Q: Which surface of the target, a bacterial cysteine dioxygenase, does this 72-residue minibinder cover?

The target sequence is: MAVKPLCGALAEFFAKLDAYQGRVPLDVVKARLQTLDFSFDDVAHVARFDPERYRRNLLHAGPGYHALILCWLPGQRSPIHDHAQSTCGVRVLKGICTETVFERNAAGYVYPTETRDLPTGGVCGSQDSDLHQVSNLQGPGEDLVTMHVYSPPLLSMRTYSLTDTLVRQFVDPISGFCFGDGI

The starting binder is: MSEREILEEIIEILKEILDEMIDETKNPMVKVILKYNKNQLIYAQLRGNEEEIKERIRTAIYQIAEIREEEE

In silico complex, binder last:
Amino acid sequence: MAVKPLCGALAEFFAKLDAYQGRVPLDVVKARLQTLDFSFDDVAHVARFDPERYRRNLLHAGPGYHALILCWLPGQRSPIHDHAQSTCGVRVLKGICTETVFERNAAGYVYPTETRDLPTGGVCGSQDSDLHQVSNLQGPGEDLVTMHVYSPPLLSMRTYSLTDTLVRQFVDPISGFCFGDGI
Amino acid sequence: MSEREILEEIIEILKEILDEMIDETKNPMVKVILKYNKNQLIYAQLRGNEEEIKERIRTAIYQIAEIREEEE
């Protein structure tokens, strides 16, 4: 199935991001996500869910970034993770996103330092070694859909556990590539 | 009432207690810890088996008690 054409607002959004000669600054990504005039309906054709875990769907691959649509059923959440060397901007397209920010203490355990519920239209951002976890904590039948911009593309990240001090490497697959990109 | 239904009722009571404490506390870090405990109970309710739910309930009770002692 070929990827459908982008709507005009999304095409302009990506054209502006394409102009950057390297990592797009976090404040730019957040500001542009905040003012982007589009809705879930414009990307609903990309928004596919997986019953076993959240699903990362490719919306657009730019020269120095990926734009993804992430779909989360109730009870699905990311690991507690960093952002390697990438900028990450997130906009909520449908539902309510619970984001928790963490730090590591001297003993190496992660602990929460902020948690908030972001409604549809809400924007947040993280970069580099910032630690967070995104969750759909809504009740049954309540989908969460988020748009993520990673610059550079984020394919692997470090993950952390509340119950130990081990730092793990996690490869997070992207679905929705054109035929010939993989399974 | 099944054991699962009983555990879920306990979670609802704990969420009410946590909401009241979140509203009352003036300490920003205590507020984060309380909200995080509420989120972990909700997550356990959505995904956990009975043992995971029991452990999360126990943890929330102990953290509520600890916070109340420190704020006395």

A: It covers a patch of strands and neighboring loops. The binder's second helix lies across target strand residues T100, F102 and P112 through T115, and meets loop residues P74, G75, R77, L137 and L162. The structures are computer models, and every effect on binding is predicted from them rather than measured. Each trial changes the baseline, meaning the best binder so far.

Q: Trial 1 combines V32→Q and Y43→H. V32 rests against target P112, T113 and E114, and Y43 against G75, R77 and L137. Is the target predicted to be bound more firmly?

A: No, far less firmly, and no reliable bound arrangement emerges. Both changes add polarity where side chains pack against the target, which may be the problem, but their effects can't be separated.

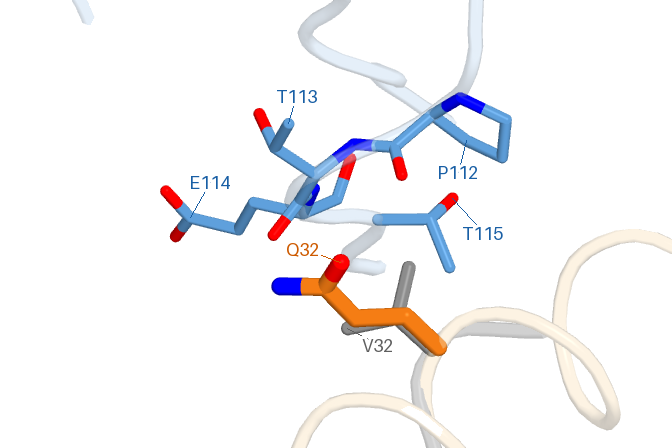
V32→Q is overlaid on the baseline pose near target P112 through T115, with the old side chain gray, the new one orange and target residues blue. Throughout, dashed lines are the polar contacts of just the one model drawn; a bond that most other predictions lack is treated as absent in the text.

Q: Trial 2 pairs V32→A, beside target P112, with I42→F, where isoleucine leans on target L137. Is that a predicted upgrade or downgrade?

A: A large downgrade, with the binder's placement uncertain. Alanine may leave a gap while phenylalanine crowds its neighbors, though this pair alone doesn't show which matters.

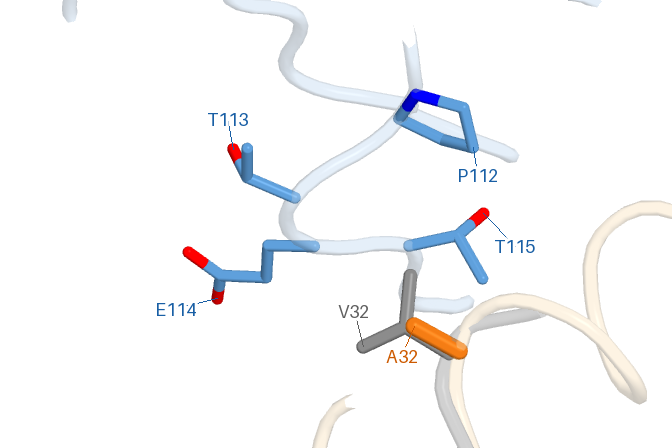
V32→A is laid onto the baseline pose beside target P112 through T115.

Q: Trial 3 makes Y36→N. The tyrosine nestles among target T100, F102, P112 and L162. Is an improvement expected?

A: No, a big step backward, and the model can't place the binder with confidence. Short, polar asparagine probably can't stand in for a ring against this largely nonpolar patch.

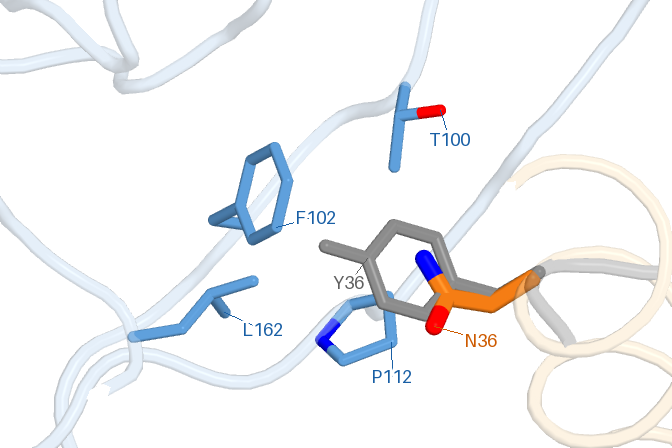
Y36→N is superimposed on the baseline pose among target T100, F102, P112 and L162.

Q: Trial 4 is V32→Y alone, replacing the valine that meets target P112, T113 and E114. Which way does predicted affinity shift?

A: Sharply downward, with no dependable binding position. The likely reason is that a spot suited to compact valine has too little room for tyrosine.

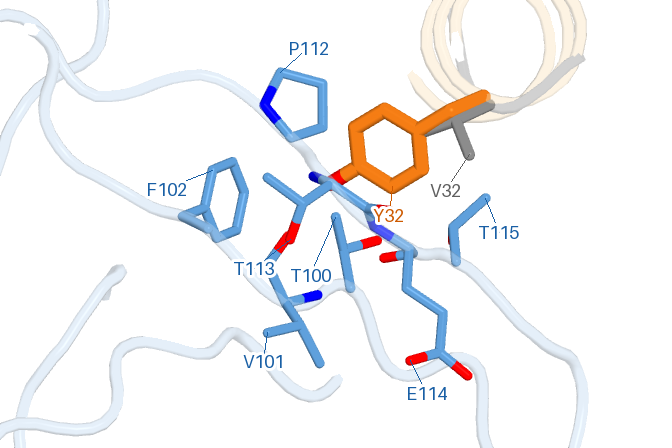
V32→Y is laid onto the baseline pose near target T100 through F102 and P112 through T115.

Q: Trial 5 makes N39→G. The asparagine hydrogen-bonds to target T115 and sits against L137. Does the modelled binder hold on more firmly?

A: No, less firmly. Glycine loses the hydrogen bond and only grazes L137, and binder Y43 also loses its packing against that leucine. Glycine's flexibility may loosen the helix as well.

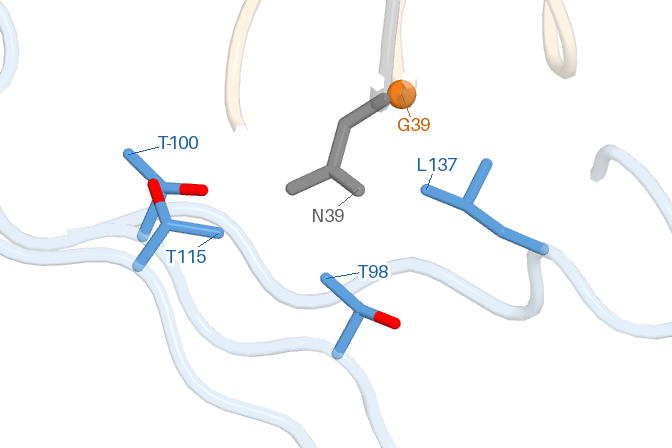
N39→G is shown with target T98, T100, T115 and L137.

Q: Trial 6 is Q40→V, at a glutamine that hydrogen-bonds to target R77. Do the predictions call it an upgrade or a downgrade?

A: A downgrade. Valine makes no lasting contact with the target. Its side chain can't accept a hydrogen bond from arginine, which plausibly explains the loss.

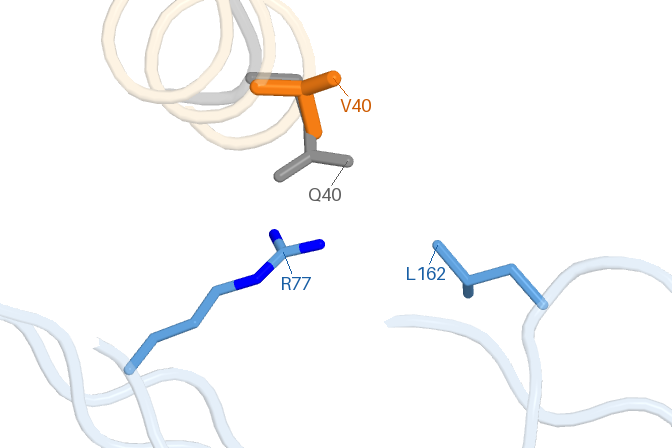
Q40→V is shown with target R77 and L162.

Q: Trial 7 changes that same partner of target R77 with Q40→F. Does predicted binding improve on the baseline?

A: No, it takes a large step backward. The ring packs against target L162, but the R77 bond is gone and binder Y43 no longer rests on target L137. The new nonpolar contact apparently can't make up for those losses.

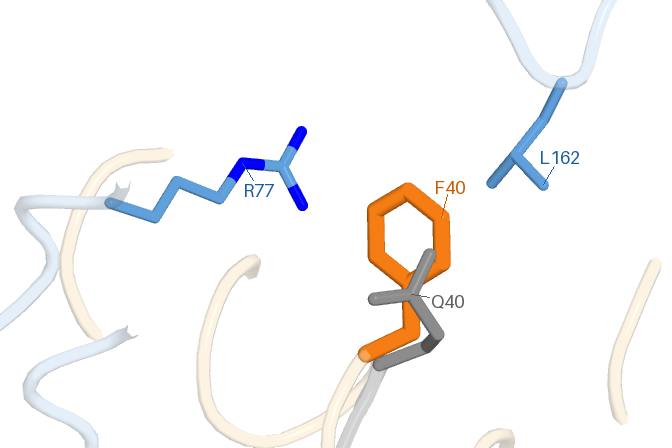
Q40→F appears alongside target R77 and L162.

Q: Trial 8 makes Q40→T, again replacing the glutamine bonded to target R77. Where is affinity expected to go?

A: Downward. Threonine finds no consistent partner on the target. It can form hydrogen bonds but is shorter than glutamine, so reach seems to matter along with polarity.

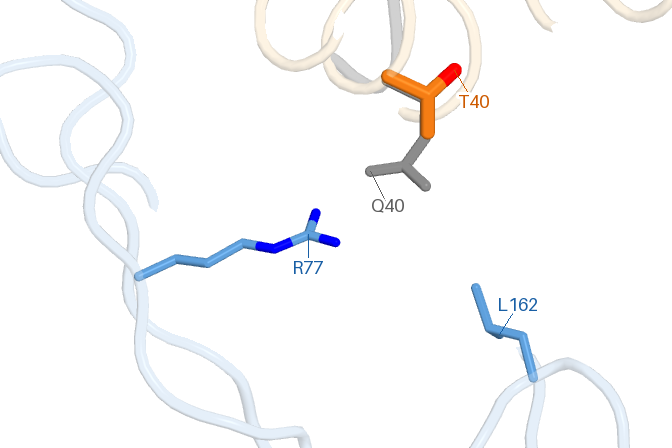
Q40→T is drawn with target R77 and L162.

Q: Trial 9 takes I42→F by itself, where isoleucine touches target L137. Is the computed hold on the target firmer?

A: No, far weaker, and the bound arrangement is uncertain. A broad, rigid ring probably fits poorly against that leucine. This change alone could account for trial 2, so the effect of V32→A remains unknown.

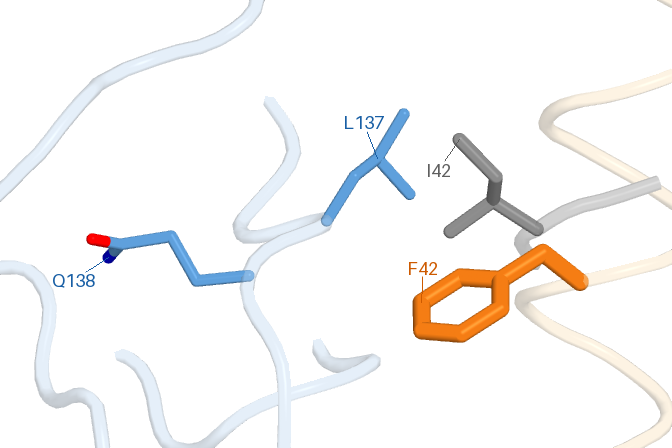
I42→F is shown beside target L137 and Q138.

Q: Trial 10 is M29→R, at a methionine in the second helix that just brushes target P112. Is it an upgrade or a downgrade in predicted binding?

A: An upgrade, so M29→R enters the baseline. The arginine has no persistent target contact, and the contacts therefore don't explain the gain.

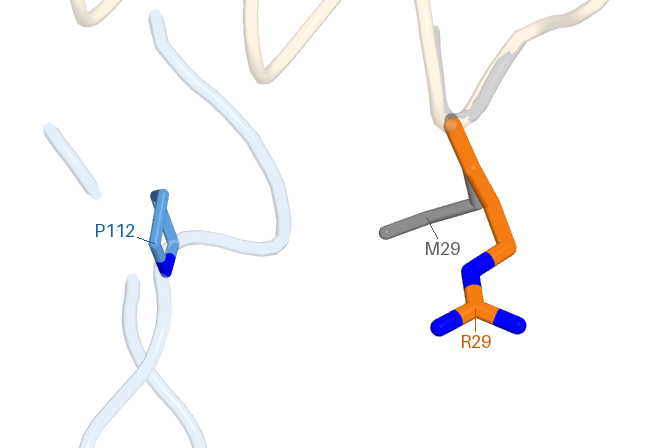
M29→R is shown with target P112.

Q: Trial 11 combines N39→W and L46→M. N39 bonds to target T115 and touches L137, while L46 lies against P74, G75 and L137. Is this a predicted improvement on the new baseline?

A: No, a major step backward. Tryptophan packs against target T98, Q133, S135 and L137 but gives up the T115 bond, while methionine keeps leucine's partners. That casts suspicion on tryptophan, although neither change is isolated.

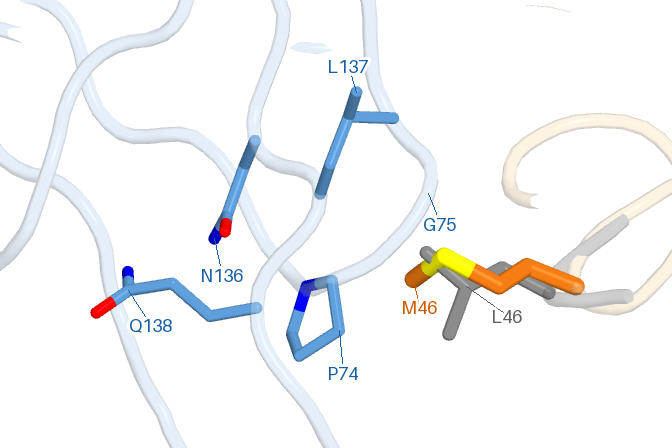
L46→M appears with target P74, G75, N136, L137 and Q138.

Q: Trial 12 makes Q40→Y, replacing the glutamine that bonds to target R77. In which direction does computed affinity move?

A: Downward. Tyrosine still hydrogen-bonds to R77 and packs against both it and target L162, but binder Y43 loses its contact with target L137, as with Q40→F. A ring here may nudge the helix out of its preferred seat.

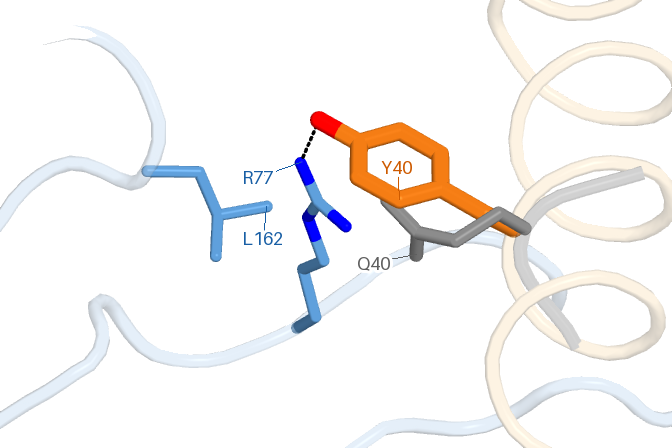
Q40→Y is shown beside target R77 and L162.

Q: Trial 13 pairs V32→I with R47→Y. V32 meets target P112 through E114, and R47 rests on target G75. Is firmer binding expected?

A: No, much weaker binding, with no trustworthy placement. Even isoleucine's extra carbon may crowd position 32, or tyrosine may suit the target loop less well than flexible arginine. Either change could be responsible.

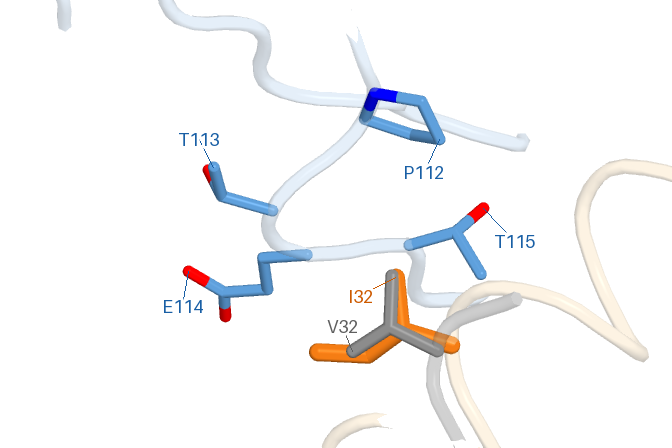
V32→I is drawn with target P112 through T115.

Q: Trial 14 is Y36→H, at the ring lying among target T100, F102, P112 and L162. Is the prediction an upgrade or a downgrade?

A: Neither; it's a sideways move, and the baseline keeps tyrosine. Histidine retains F102 and P112 while losing T100 and L162. Set beside the asparagine result, this suggests that a ring against F102 and P112 supplies much of what the position needs.

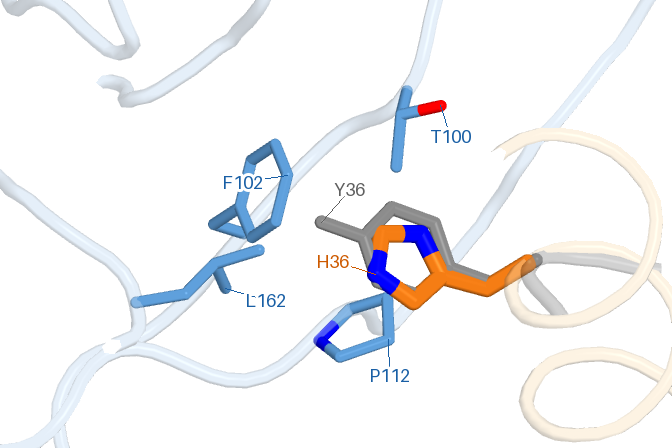
Y36→H appears among target T100, F102, P112 and L162.

Q: Trial 15 makes N27→D in a binder loop and R58→T in its third helix. Neither original residue keeps contact with the target. Does modelled binding improve?

A: No, it's on par, and neither change is kept. The replacements don't engage the target either, which probably explains why the added negative charge makes little difference.

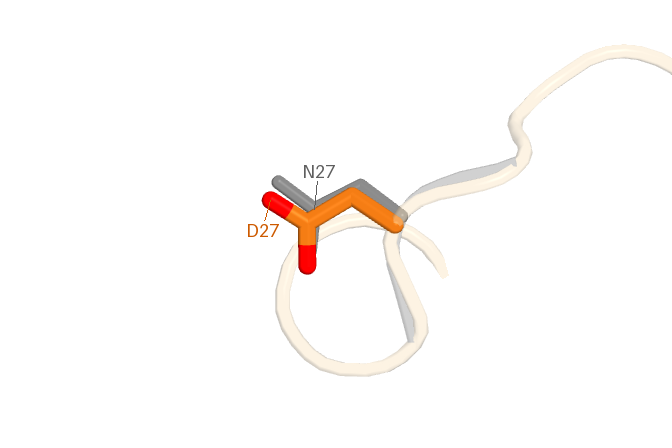
N27→D is shown with no target residue close enough to draw.

Q: Trial 16 combines Y36→F and A44→Y. Y36 contacts target T100, F102, P112 and L162, while A44, on the same helix, has no regular target partner. Which way does predicted affinity go?

A: Upward, and both changes join M29→R in the baseline. Phenylalanine keeps the same partners, and the new Y44 lightly brushes target R77. Dropping the hydroxyl at 36 may suit the nonpolar patch, or Y44 may help at the rim, but neither can be credited alone.

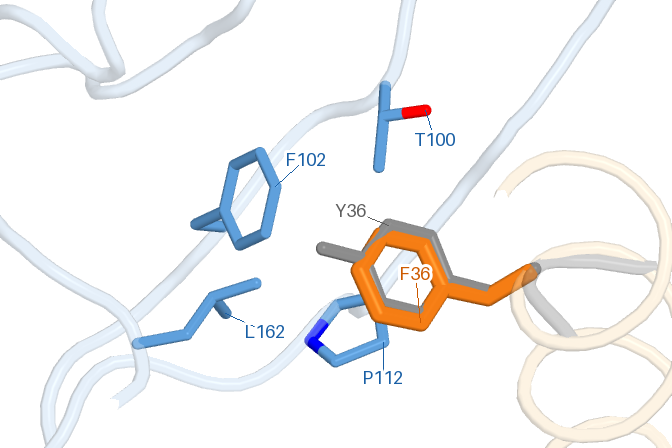
Y36→F is shown among target T100, F102, P112 and L162.

Q: Trial 17 makes Q40→E and R47→A. In this baseline, Q40 bonds to target R77, while R47 touches target G75 and hydrogen-bonds to the backbone of target E52. Is the target predicted to be held more firmly?

A: No, far less firmly, and no convincing bound position emerges. Glutamate could in principle pair with R77, but alanine can't reproduce arginine's bond to E52. That loss may contribute, though the changes aren't tested separately.

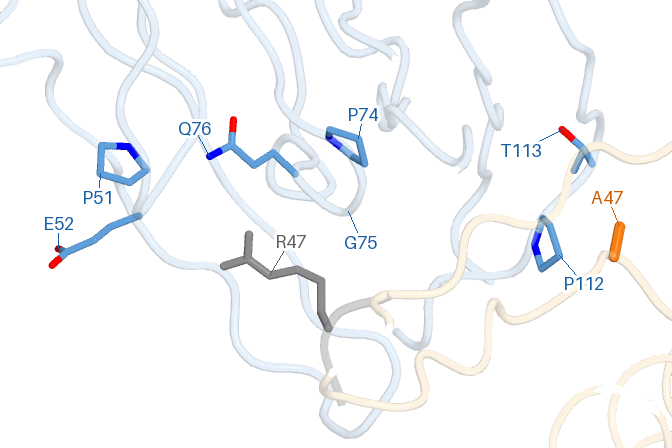
R47→A is laid onto the baseline pose, with target residues including P51, E52, P74, G75 and Q76.

Q: Trial 18 is R4→E, in the binder's first helix, where arginine has no sustained target contact. Is that a computed upgrade or downgrade?

A: Neither, so the baseline stands. Glutamate also stays clear of the target, and the charge reversal is presumably too remote to matter.

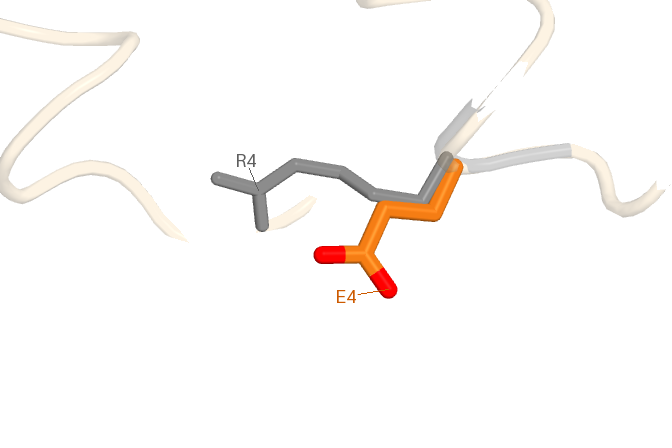
R4→E is shown with no target residue near enough to include.

Q: Which design comes out best overall?

A: The one from trial 16, carrying M29→R, Y36→F and A44→Y. It is predicted to bind better than the starting design, and its interface is modelled with confidence.

Its sequence is: MSEREILEEIIEILKEILDEMIDETKNPRVKVILKFNKNQLIYYQLRGNEEEIKERIRTAIYQIAEIREEEE

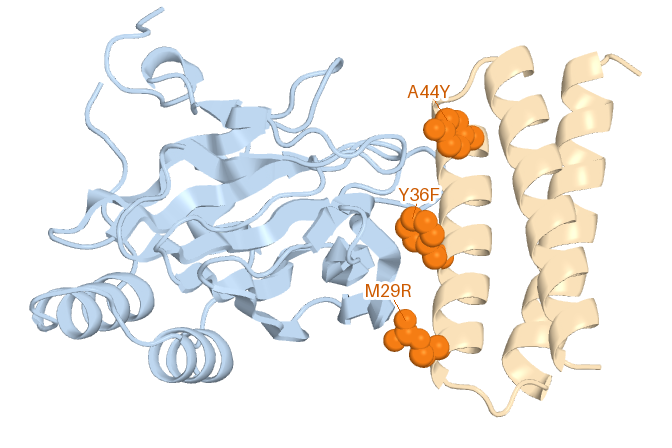
The whole final complex shows the target in pale blue and the binder in pale orange, with side chains that differ from the start as orange spheres.

Q: What does this target want from a binder?

A: The predictions favor a helix that presents V32, K35 and F36 to the target's strands, N39 between strand and loop, and Q40, I42, Y43, L46 and R47 to its loops.

For packing, they favor compact valine at 32 beside target P112, a ring at 36 against target F102 and P112, and isoleucine over phenylalanine at 42 against target L137. For hydrogen bonds, they favor asparagine at 39 for target T115 and glutamine at 40, which reaches target R77 while leaving binder Y43 against L137.

The case for binder Y43, L46 and R47 is less direct, since they change only in pairs, and K35 is untested. Arginine at 29 helps for reasons the contacts don't reveal, and F36 and Y44 are favored as a pair.

The predictions argue against large rings at 32, 40 and 42, asparagine at 36, glycine at 39, and short side chains at 40. On this surface, they favor preserving the existing fit and hydrogen bonds over gaining new contacts at their expense.